Interviewer: What chemical problem does this site pose?

Designer: The target, a DNA primase/nucleoside triphosphatase C-terminal domain-containing protein from Micrococcaceae, presents a greasy helix beside loops and a strand bearing both acids and arginines. Our nanobody faces oily and charged surfaces at once. Every structure and outcome here is computed, not measured in an assay.

Interviewer: The target reads: MGVSKIDRFLSEATAPDQDGDASLRKDQLYGLYTSWCMLNQCIPAAAGEFWSEMKTRRIRSTDSRLRMTGAAAADYILATRPALV

The starting nanobody, numbered sequentially, reads: QVQLQESGGGLVQTGGSLRLSCKASGRGFKLMVVAWSRQAPGKQREFVASIDGLDSKTYYSGSVKGRFTVSRDNAKETVYLQMNDLKPEDSAVYYCAAGGSGYGDSGSDNGFYWGRGTQVTVSS

Backbone model:
Amino acid sequence: MGVSKIDRFLSEATAPDQDGDASLRKDQLYGLYTSWCMLNQCIPAAAGEFWSEMKTRRIRSTDSRLRMTGAAAADYILATRPALV
Amino acid sequence: QVQLQESGGGLVQTGGSLRLSCKASGRGFKLMVVAWSRQAPGKQREFVASIDGLDSKTYYSGSVKGRFTVSRDNAKETVYLQMNDLKPEDSAVYYCAAGGSGYGDSGSDNGFYWGRGTQVTVSS
């Protein structure tokens, strides 16, 4: 069994938020994950499956203690831009 | 609410330099990831550079690495993009965007903010 895509995502796109001041919210962590998947040409797991995997790693949806970093963070912010008027 | 304002764009000759500023107002600036992107007419928007909030780690696209430097000044709530050795291919509207502070609105499109853009034109 090799390193899972979830573990790659966590190592490449997140870092610990020890103070809790920059922790990603539930929707943000999943959104970041989908951006990471797009950059890595993989299909994201559905949200329920994703959060089951987070639970096994003791990452809670109510307080993830993770902040976003790297290329996935930039892509996530840029990909959510509203259309210009 | 966070508001972003870009400034520092203009006309510059090839080989010249400009410094763009992205001033944020609102809570949690020092926690935010700030990303610069650019879009030239008829082209897709492309990533330029970003700087993480807490540890200020930086990331660059290959086309600007070594020529552009992103930095932040938390006391002034400002992120800078120093652009050196400018080329005509760098001509575009430059946008800053920010998010990831832990403050701000909930919801699918909340917590991310965009500036209106600043024009950079590099002449030969």
């Amino acid at each position: 069994m090799g390193v899972s895509k979830i573990d790659r995502f966590l190592s490449e796109a997140t870092a610990p938020d020890q103070d809790g001041d920059a922790s990603l919210r539930k929707d943000q962590l999943y959104g970041l994950y989908t951006s990471w998947c797009m950059l890595n040409q993989c299909i994201p797991a559905a949200a329920g499956e994703f959060w089951s995997e987070m639970k096994t790693r003791r990452i809670r949806s109510t307080d993830s203690r993770l902040r976003m970093t790297g290329a996935a963070a930039a892509d996530y912010i840029l990909a959510t831009r509203p259309a210009l008027v | 609410q966070v508001q972003l304002q870009e400034s520092g764009g203009g006309l510059v000759q090839t080989g010249g330099s400009l410094r763009l500023s992205c001033k944020a107002s609102g809570r949690g600036f020092k926690l935010m990831v700030v990303a610069w992107s650019r879009q030239a007419p008829g082209k897709q928007r492309e990533f330029v550079a970003s700087i993480d909030g807490l540890d200020s780690k930086t990331y660059y696209s290959g086309s600007v690495k070594g020529r552009f430097t992103v930095s932040r000044d938390n006391a002034k709530e400002t992120v800078y993009l120093q652009m050196n050795d400018l080329k005509p291919e760098d001509s575009a509207v430059y946008y800053c965007a920010a998010g990831g502070s832990g403050y701000g609105d909930s919801g699918s499109d909340n917590g991310f903010y965009w500036g209106r853009g600043t024009q950079v034109t590099v002449s030969s």

We begin with the binder swaps G99E, S108P and N110L in CDR3. G99 grazes the target's M68 and I77, N110 grazes its Q28, and S108 has no steady partner. Is predicted binding weaker or stronger?

Designer: Stronger, most likely, so all three stay. The pose shifts: E99 lies against the target's M68, P108 against D21, and L110 against A22 and L24, with a backbone hydrogen bond to R25. The binder's K30 also pairs with the target's D21. Engaging that loop probably helps, though no swap is isolated.

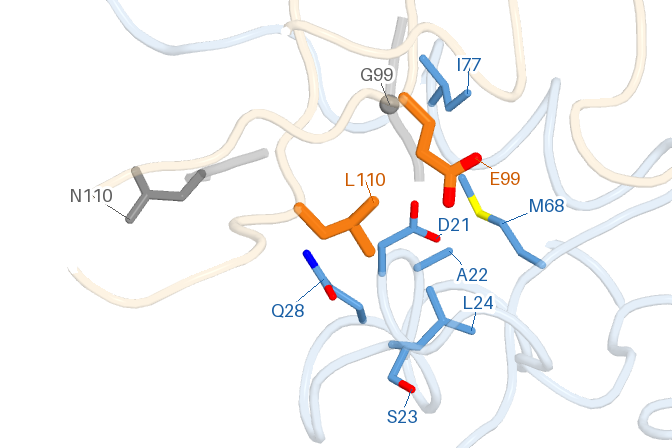
N110L and G99E near the target's A22, L24 and M68, with the old binder laid onto the new pose, old side chains gray, new ones orange and target residues blue. These views use one predicted model apiece and draw its polar contacts as dashes; the text goes by what most predictions agree on, which may be fewer bonds.

Interviewer: Next are M32L in CDR1, where methionine rests on the target's D21 and A22, and G104R in CDR3, with no steady contact. The predicted effect?

Designer: Positive, and both are kept. L32 only brushes the target's A22 and R67, and R104 finds no partner, so contacts don't explain the gain.

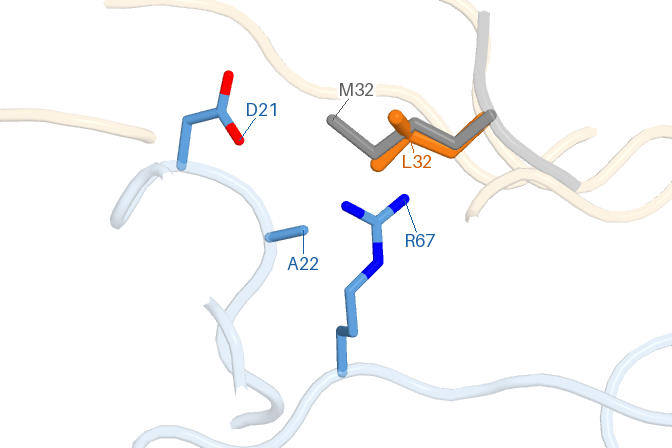
M32L beside the target's D21, A22 and R67.

Interviewer: Now L32M, L54G, E99D and G100A. L32 brushes the target's A22 and R67, L54 in CDR2 covers R67 and T69, E99 meets M68, and G100 is free. Is predicted affinity enhanced over the best design so far?

Designer: No, greatly diminished, so they are dropped. No reliable pose emerges. Shortening the binder's 54 and 99 may remove support along the target's strand.

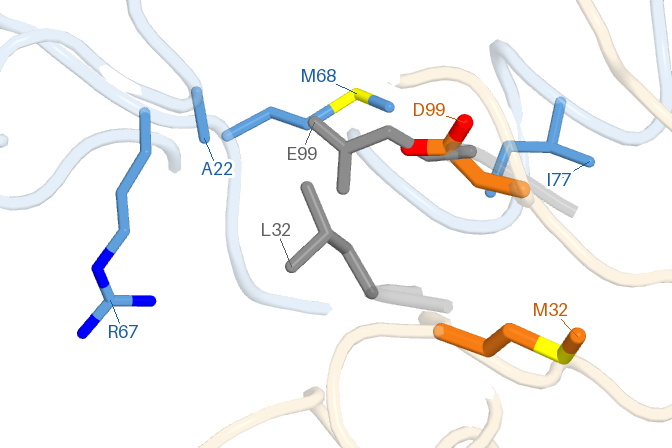
E99D and L32M with the target's A22, R67, M68 and I77.

Interviewer: Take V33I, L54Y, G102V and D109T. V33 in CDR1 sits on the target's A73 and I77, L54 on R67 and T69, and the others lack steady partners. Weaker or stronger in the prediction?

Designer: Weaker, most likely; we discard them. I33 trades the target's A73 for M68, Y54 keeps only R67, and V102 and T109 stay free. The binder's D52 gains a salt bridge to the target's R67 but loses its hydrogen bond to G70. Added bulk may disturb the fit.

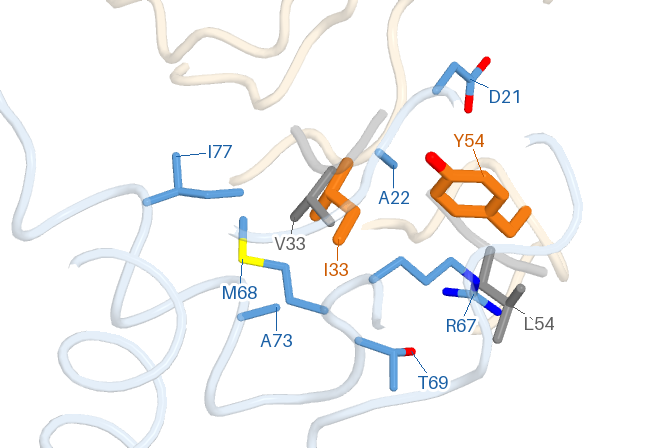
V33I and L54Y around the target's R67, T69, A73 and I77.

Interviewer: What is the computed effect of L110E and F112A in CDR3? L110 holds the target's A22, L24 and R25, while F112 lies on Q28, M68 and Y76.

Designer: Strongly negative, so neither stays. The pose moves, E110 loses steady contact, and A112 reaches only the target's I77. A charge and a methyl group are probably poor substitutes for two large hydrophobic side chains.

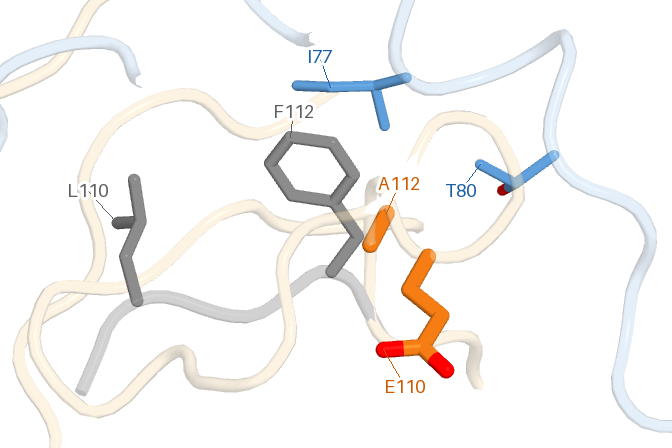
L110E and F112A with the target's I77 and T80, the old binder laid onto the new pose.

Interviewer: Do L32N, L54W, Y59I and P108H enhance predicted affinity? L32 skims the target's A22 and R67, L54 covers R67 and T69, Y59 in CDR2 touches G70, and P108 touches D21.

Designer: No, it is diminished, and they go. I59 adds the target's A71, but W54 loses T69, H108 loses D21, and N32 just skims A22. A looser hold on the acidic loop may contribute.

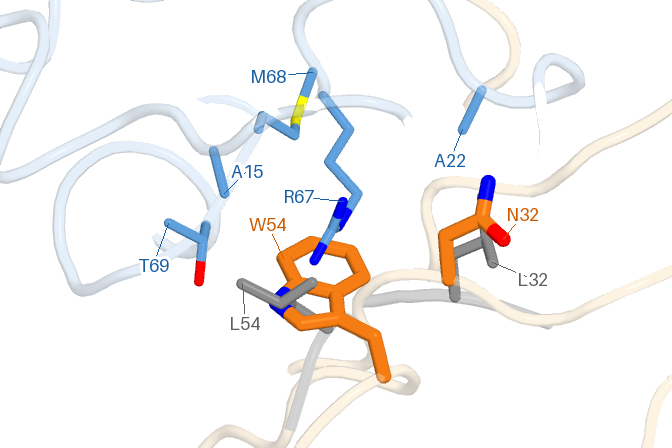
L54W and L32N near the target's A22, R67 and T69.

Interviewer: Consider L32W, L54Y, S101H and F112D. L32 and L54 flank the target's R67, S101 in CDR3 hydrogen-bonds to the backbone of D21, and F112 covers Q28, M68 and Y76. Weaker or stronger, as modelled?

Designer: Much weaker, most likely, and all are rejected. There is no dependable pose to inspect. Putting a carboxylate where the binder's F112 covers nonpolar surface is one plausible cause.

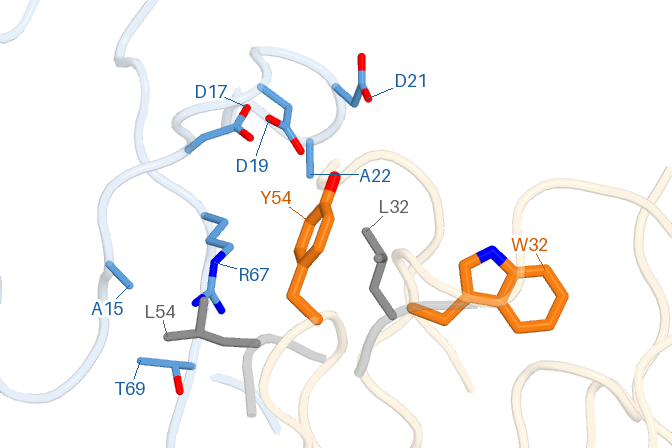
L54Y and L32W near the target's D21, A22, R67 and T69.

Interviewer: Then D52G, Y59N, S101A and F112W. D52 in CDR2 hydrogen-bonds to the target's T69 and G70, Y59 touches G70, S101 bonds to D21, and F112 lies as before. The expected effect?

Designer: Strongly negative; none is kept. W112 adds the target's T80 and N59 moves to A71, but G52 loses contact and A101 hardly reaches D21. The lost hydrogen bonds may outweigh any extra packing.

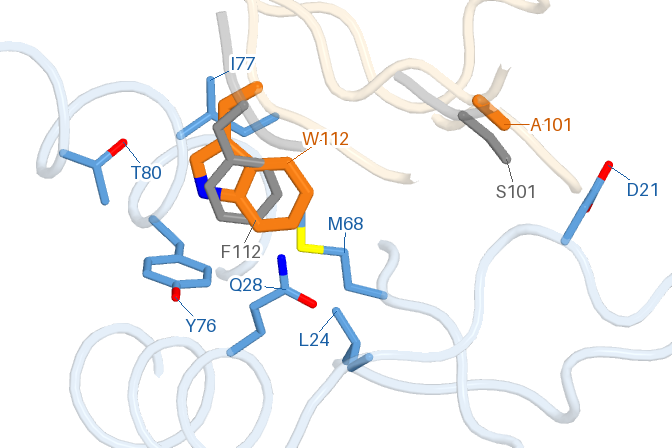
F112W and S101A with the target's D21, M68, Y76 and T80.

Interviewer: What about L32F, A35L and S101L? L32 grazes the target's A22 and R67, A35 in CDR1 meets A74 and L78, and S101 bonds to D21. Is computed affinity enhanced?

Designer: No, diminished, so they are set aside. F32 presses on the target's D21 and A22, and L35 adds I77. But L101 touches D21 without a hydrogen bond, and the binder's K30 loses its salt bridge to the target's D19. Greasy bulk apparently cannot replace these polar links.

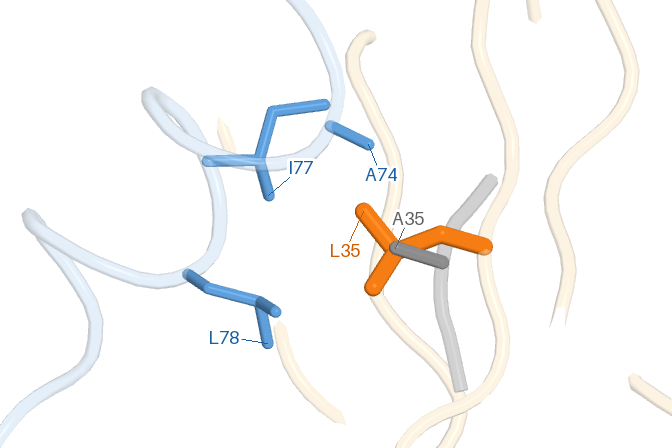
A35L against the target's A74, I77 and L78.

Interviewer: Now Y59I, S101T, G102V and D105G. Y59 touches the target's G70, S101 bonds to D21, and the other two lack steady partners. Is predicted binding weaker or stronger?

Designer: Stronger, most likely, and all four carry forward. I59 meets the target's A71, while V102 and G105 stay free. Threonine retains a hydroxyl and adds a methyl: T101 both bonds to and packs against the target's D21, as the binder's Y103 now does. That may explain the gain, though credit is shared.

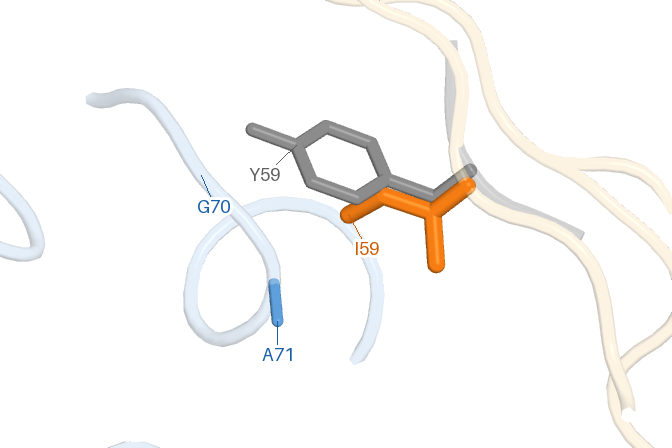
Y59I beside the target's G70 and A71.

Interviewer: Next, K30G, A97P, E99D and Y103W. K30 in CDR1 pairs with the target's D19 and D21, A97 grazes I77 and L78, E99 lies on M68 and I77, and Y103 bonds to D21. The predicted effect?

Designer: Strongly negative, so we drop them. No credible pose forms. Removing the binder's lysine charge and tyrosine hydroxyl could release the acidic loop, and proline could strain the base of CDR3.

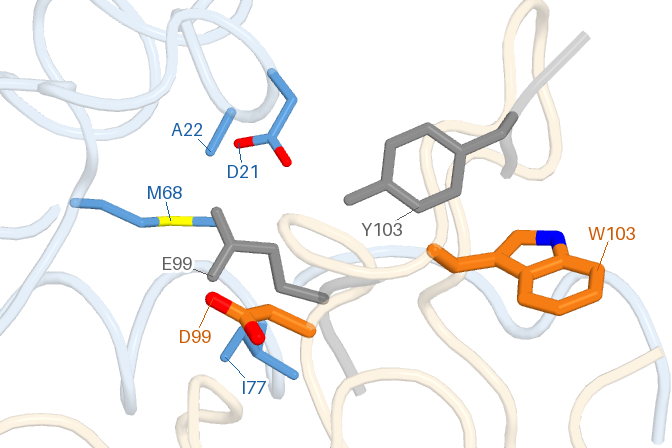
E99D and Y103W with the target's D21, A22, M68 and I77.

Interviewer: Do V33P, Y103T, D109T and L110V enhance expected affinity? V33 contacts the target's A73 and I77, Y103 holds D21, D109 grazes R25, and L110 covers A22 and L24, its backbone bonding to R25 and Q28.

Designer: No, it is greatly diminished, and none stays. P33 keeps only the target's I77, and T103 loses D21, probably being too short. V110 retains its backbone bonds and T109 changes little, so I suspect the first two more.

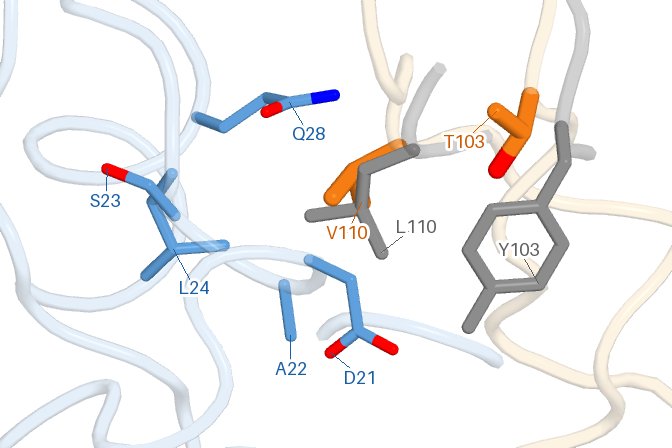
L110V and Y103T near the target's D21, A22, L24 and Q28.

Interviewer: Take A35G and D109E. A35 rests on the target's L78, and D109 skims R25. Weaker or stronger, by prediction?

Designer: Weaker, most likely; both are discarded. Neither new residue makes steady contact, and the binder's F47 also leaves the target's L78. Since leucine at the binder's 35 also comes with a loss, alanine may be the size that fits.

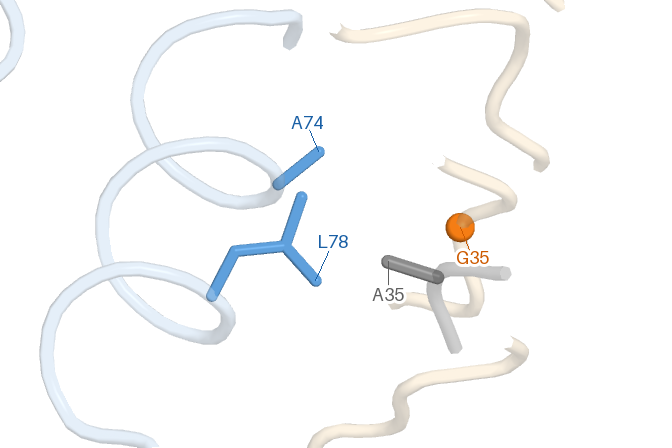
A35G facing the target's A74 and L78.

Interviewer: What is the modelled effect of L54F and A97G? L54 covers the target's R67 and T69, and A97 brushes I77 and L78.

Designer: Neutral, so the best design so far stands. F54 meets the target's A22 and R67, and G97 still brushes I77. The binder's D52 swaps its bond to the target's G70 for a salt bridge with R67. Gains and losses may cancel.

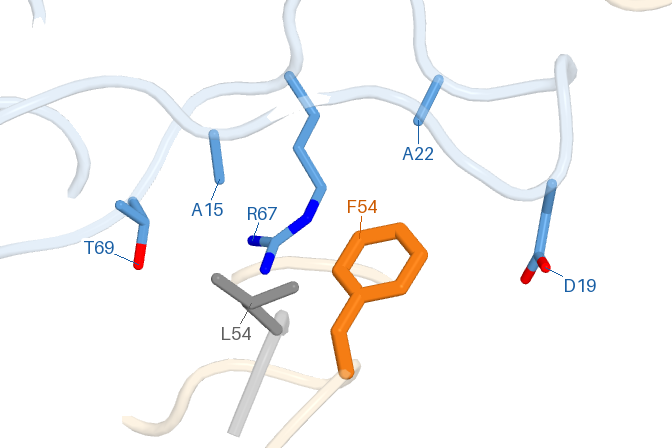
L54F among the target's A22, R67 and T69.

Interviewer: Now D52T, I59L, E99Q and F112Y. D52 bonds to the target's T69 and G70, I59 meets A71, E99 meets M68 and I77, and F112 covers Q28, M68, Y76 and T80. Is predicted affinity enhanced?

Designer: No, sharply diminished, so they go. L59 and Q99 keep their partners, and Y112 trades the target's T80 for I77. T52 touches T69 but makes neither hydrogen bond. Losing the binder's D52 carboxylate may matter, as may losing the charge at 99.

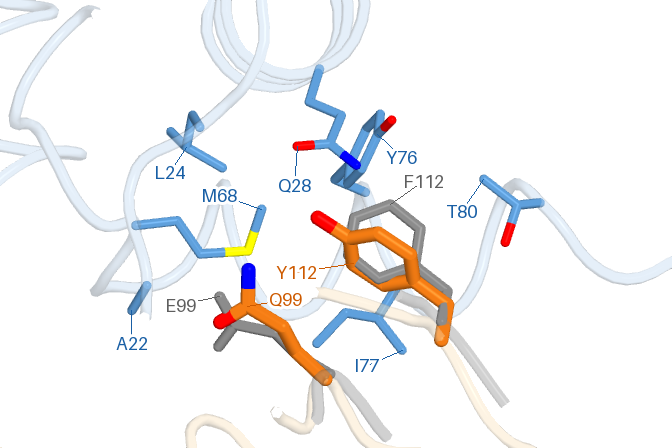
F112Y and E99Q with the target's Q28, M68, Y76 and I77.

Interviewer: Then G100A and L110I. G100 has no steady partner, while L110 covers the target's A22 and L24 and bonds to R25 and Q28. Is predicted binding weaker or stronger?

Designer: Stronger, most likely, and both stay. I110 keeps the backbone bonds and packs on the target's A22 and Q28, while A100 remains free. The binder's D52 and D55 both form salt bridges with the target's R67, though D52 lets go of G70. The two swaps may stiffen CDR3 favorably.

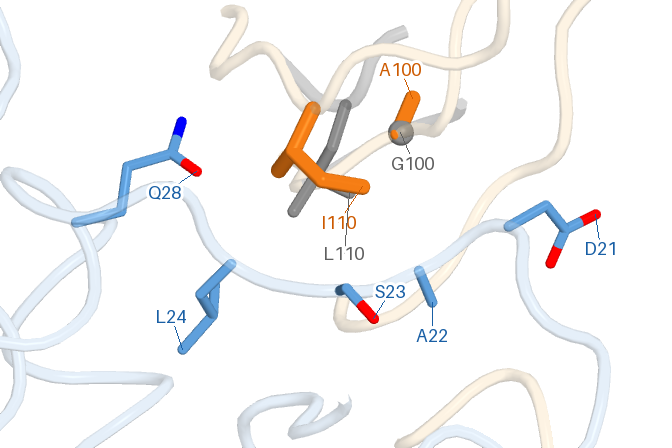
L110I and G100A near the target's A22, L24 and Q28.

Interviewer: Which design is best overall?

Designer: That one, predicted to bind far better than the start, with a confidently modelled interface: QVQLQESGGGLVQTGGSLRLSCKASGRGFKLLVVAWSRQAPGKQREFVASIDGLDSKTIYSGSVKGRFTVSRDNAKETVYLQMNDLKPEDSAVYYCAAEATVYRGSGPDIGFYWGRGTQVTVSS

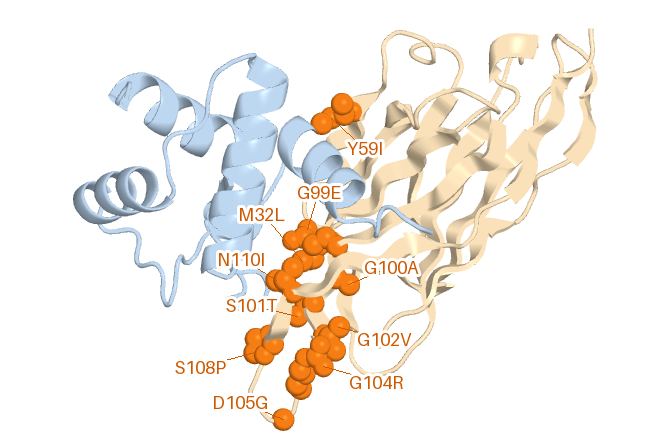
The final complex, target pale blue and binder pale orange, with side chains that differ from the start as orange spheres.

Interviewer: What does this target want from a binder?

Designer: The predictions favor matching each patch's chemistry. The target's D19 and D21 suit a positive charge and hydroxyls, supplied by the binder's K30, T101 and Y103. The target's R67 suits acids at binder positions 52 and 55. Its M68 and helix, especially I77 and L78, take packing from the binder's V33, F47, E99, F112 and W114, with a small alanine at 35. Binder position 110 favors leucine or isoleucine, its backbone bonding to the target's R25 and Q28.

They argue against stripping those polar groups, shortening the binder's E99, replacing its F112, or adding bulk just to gain contact. Because swaps come in groups, each single-position preference remains an inference.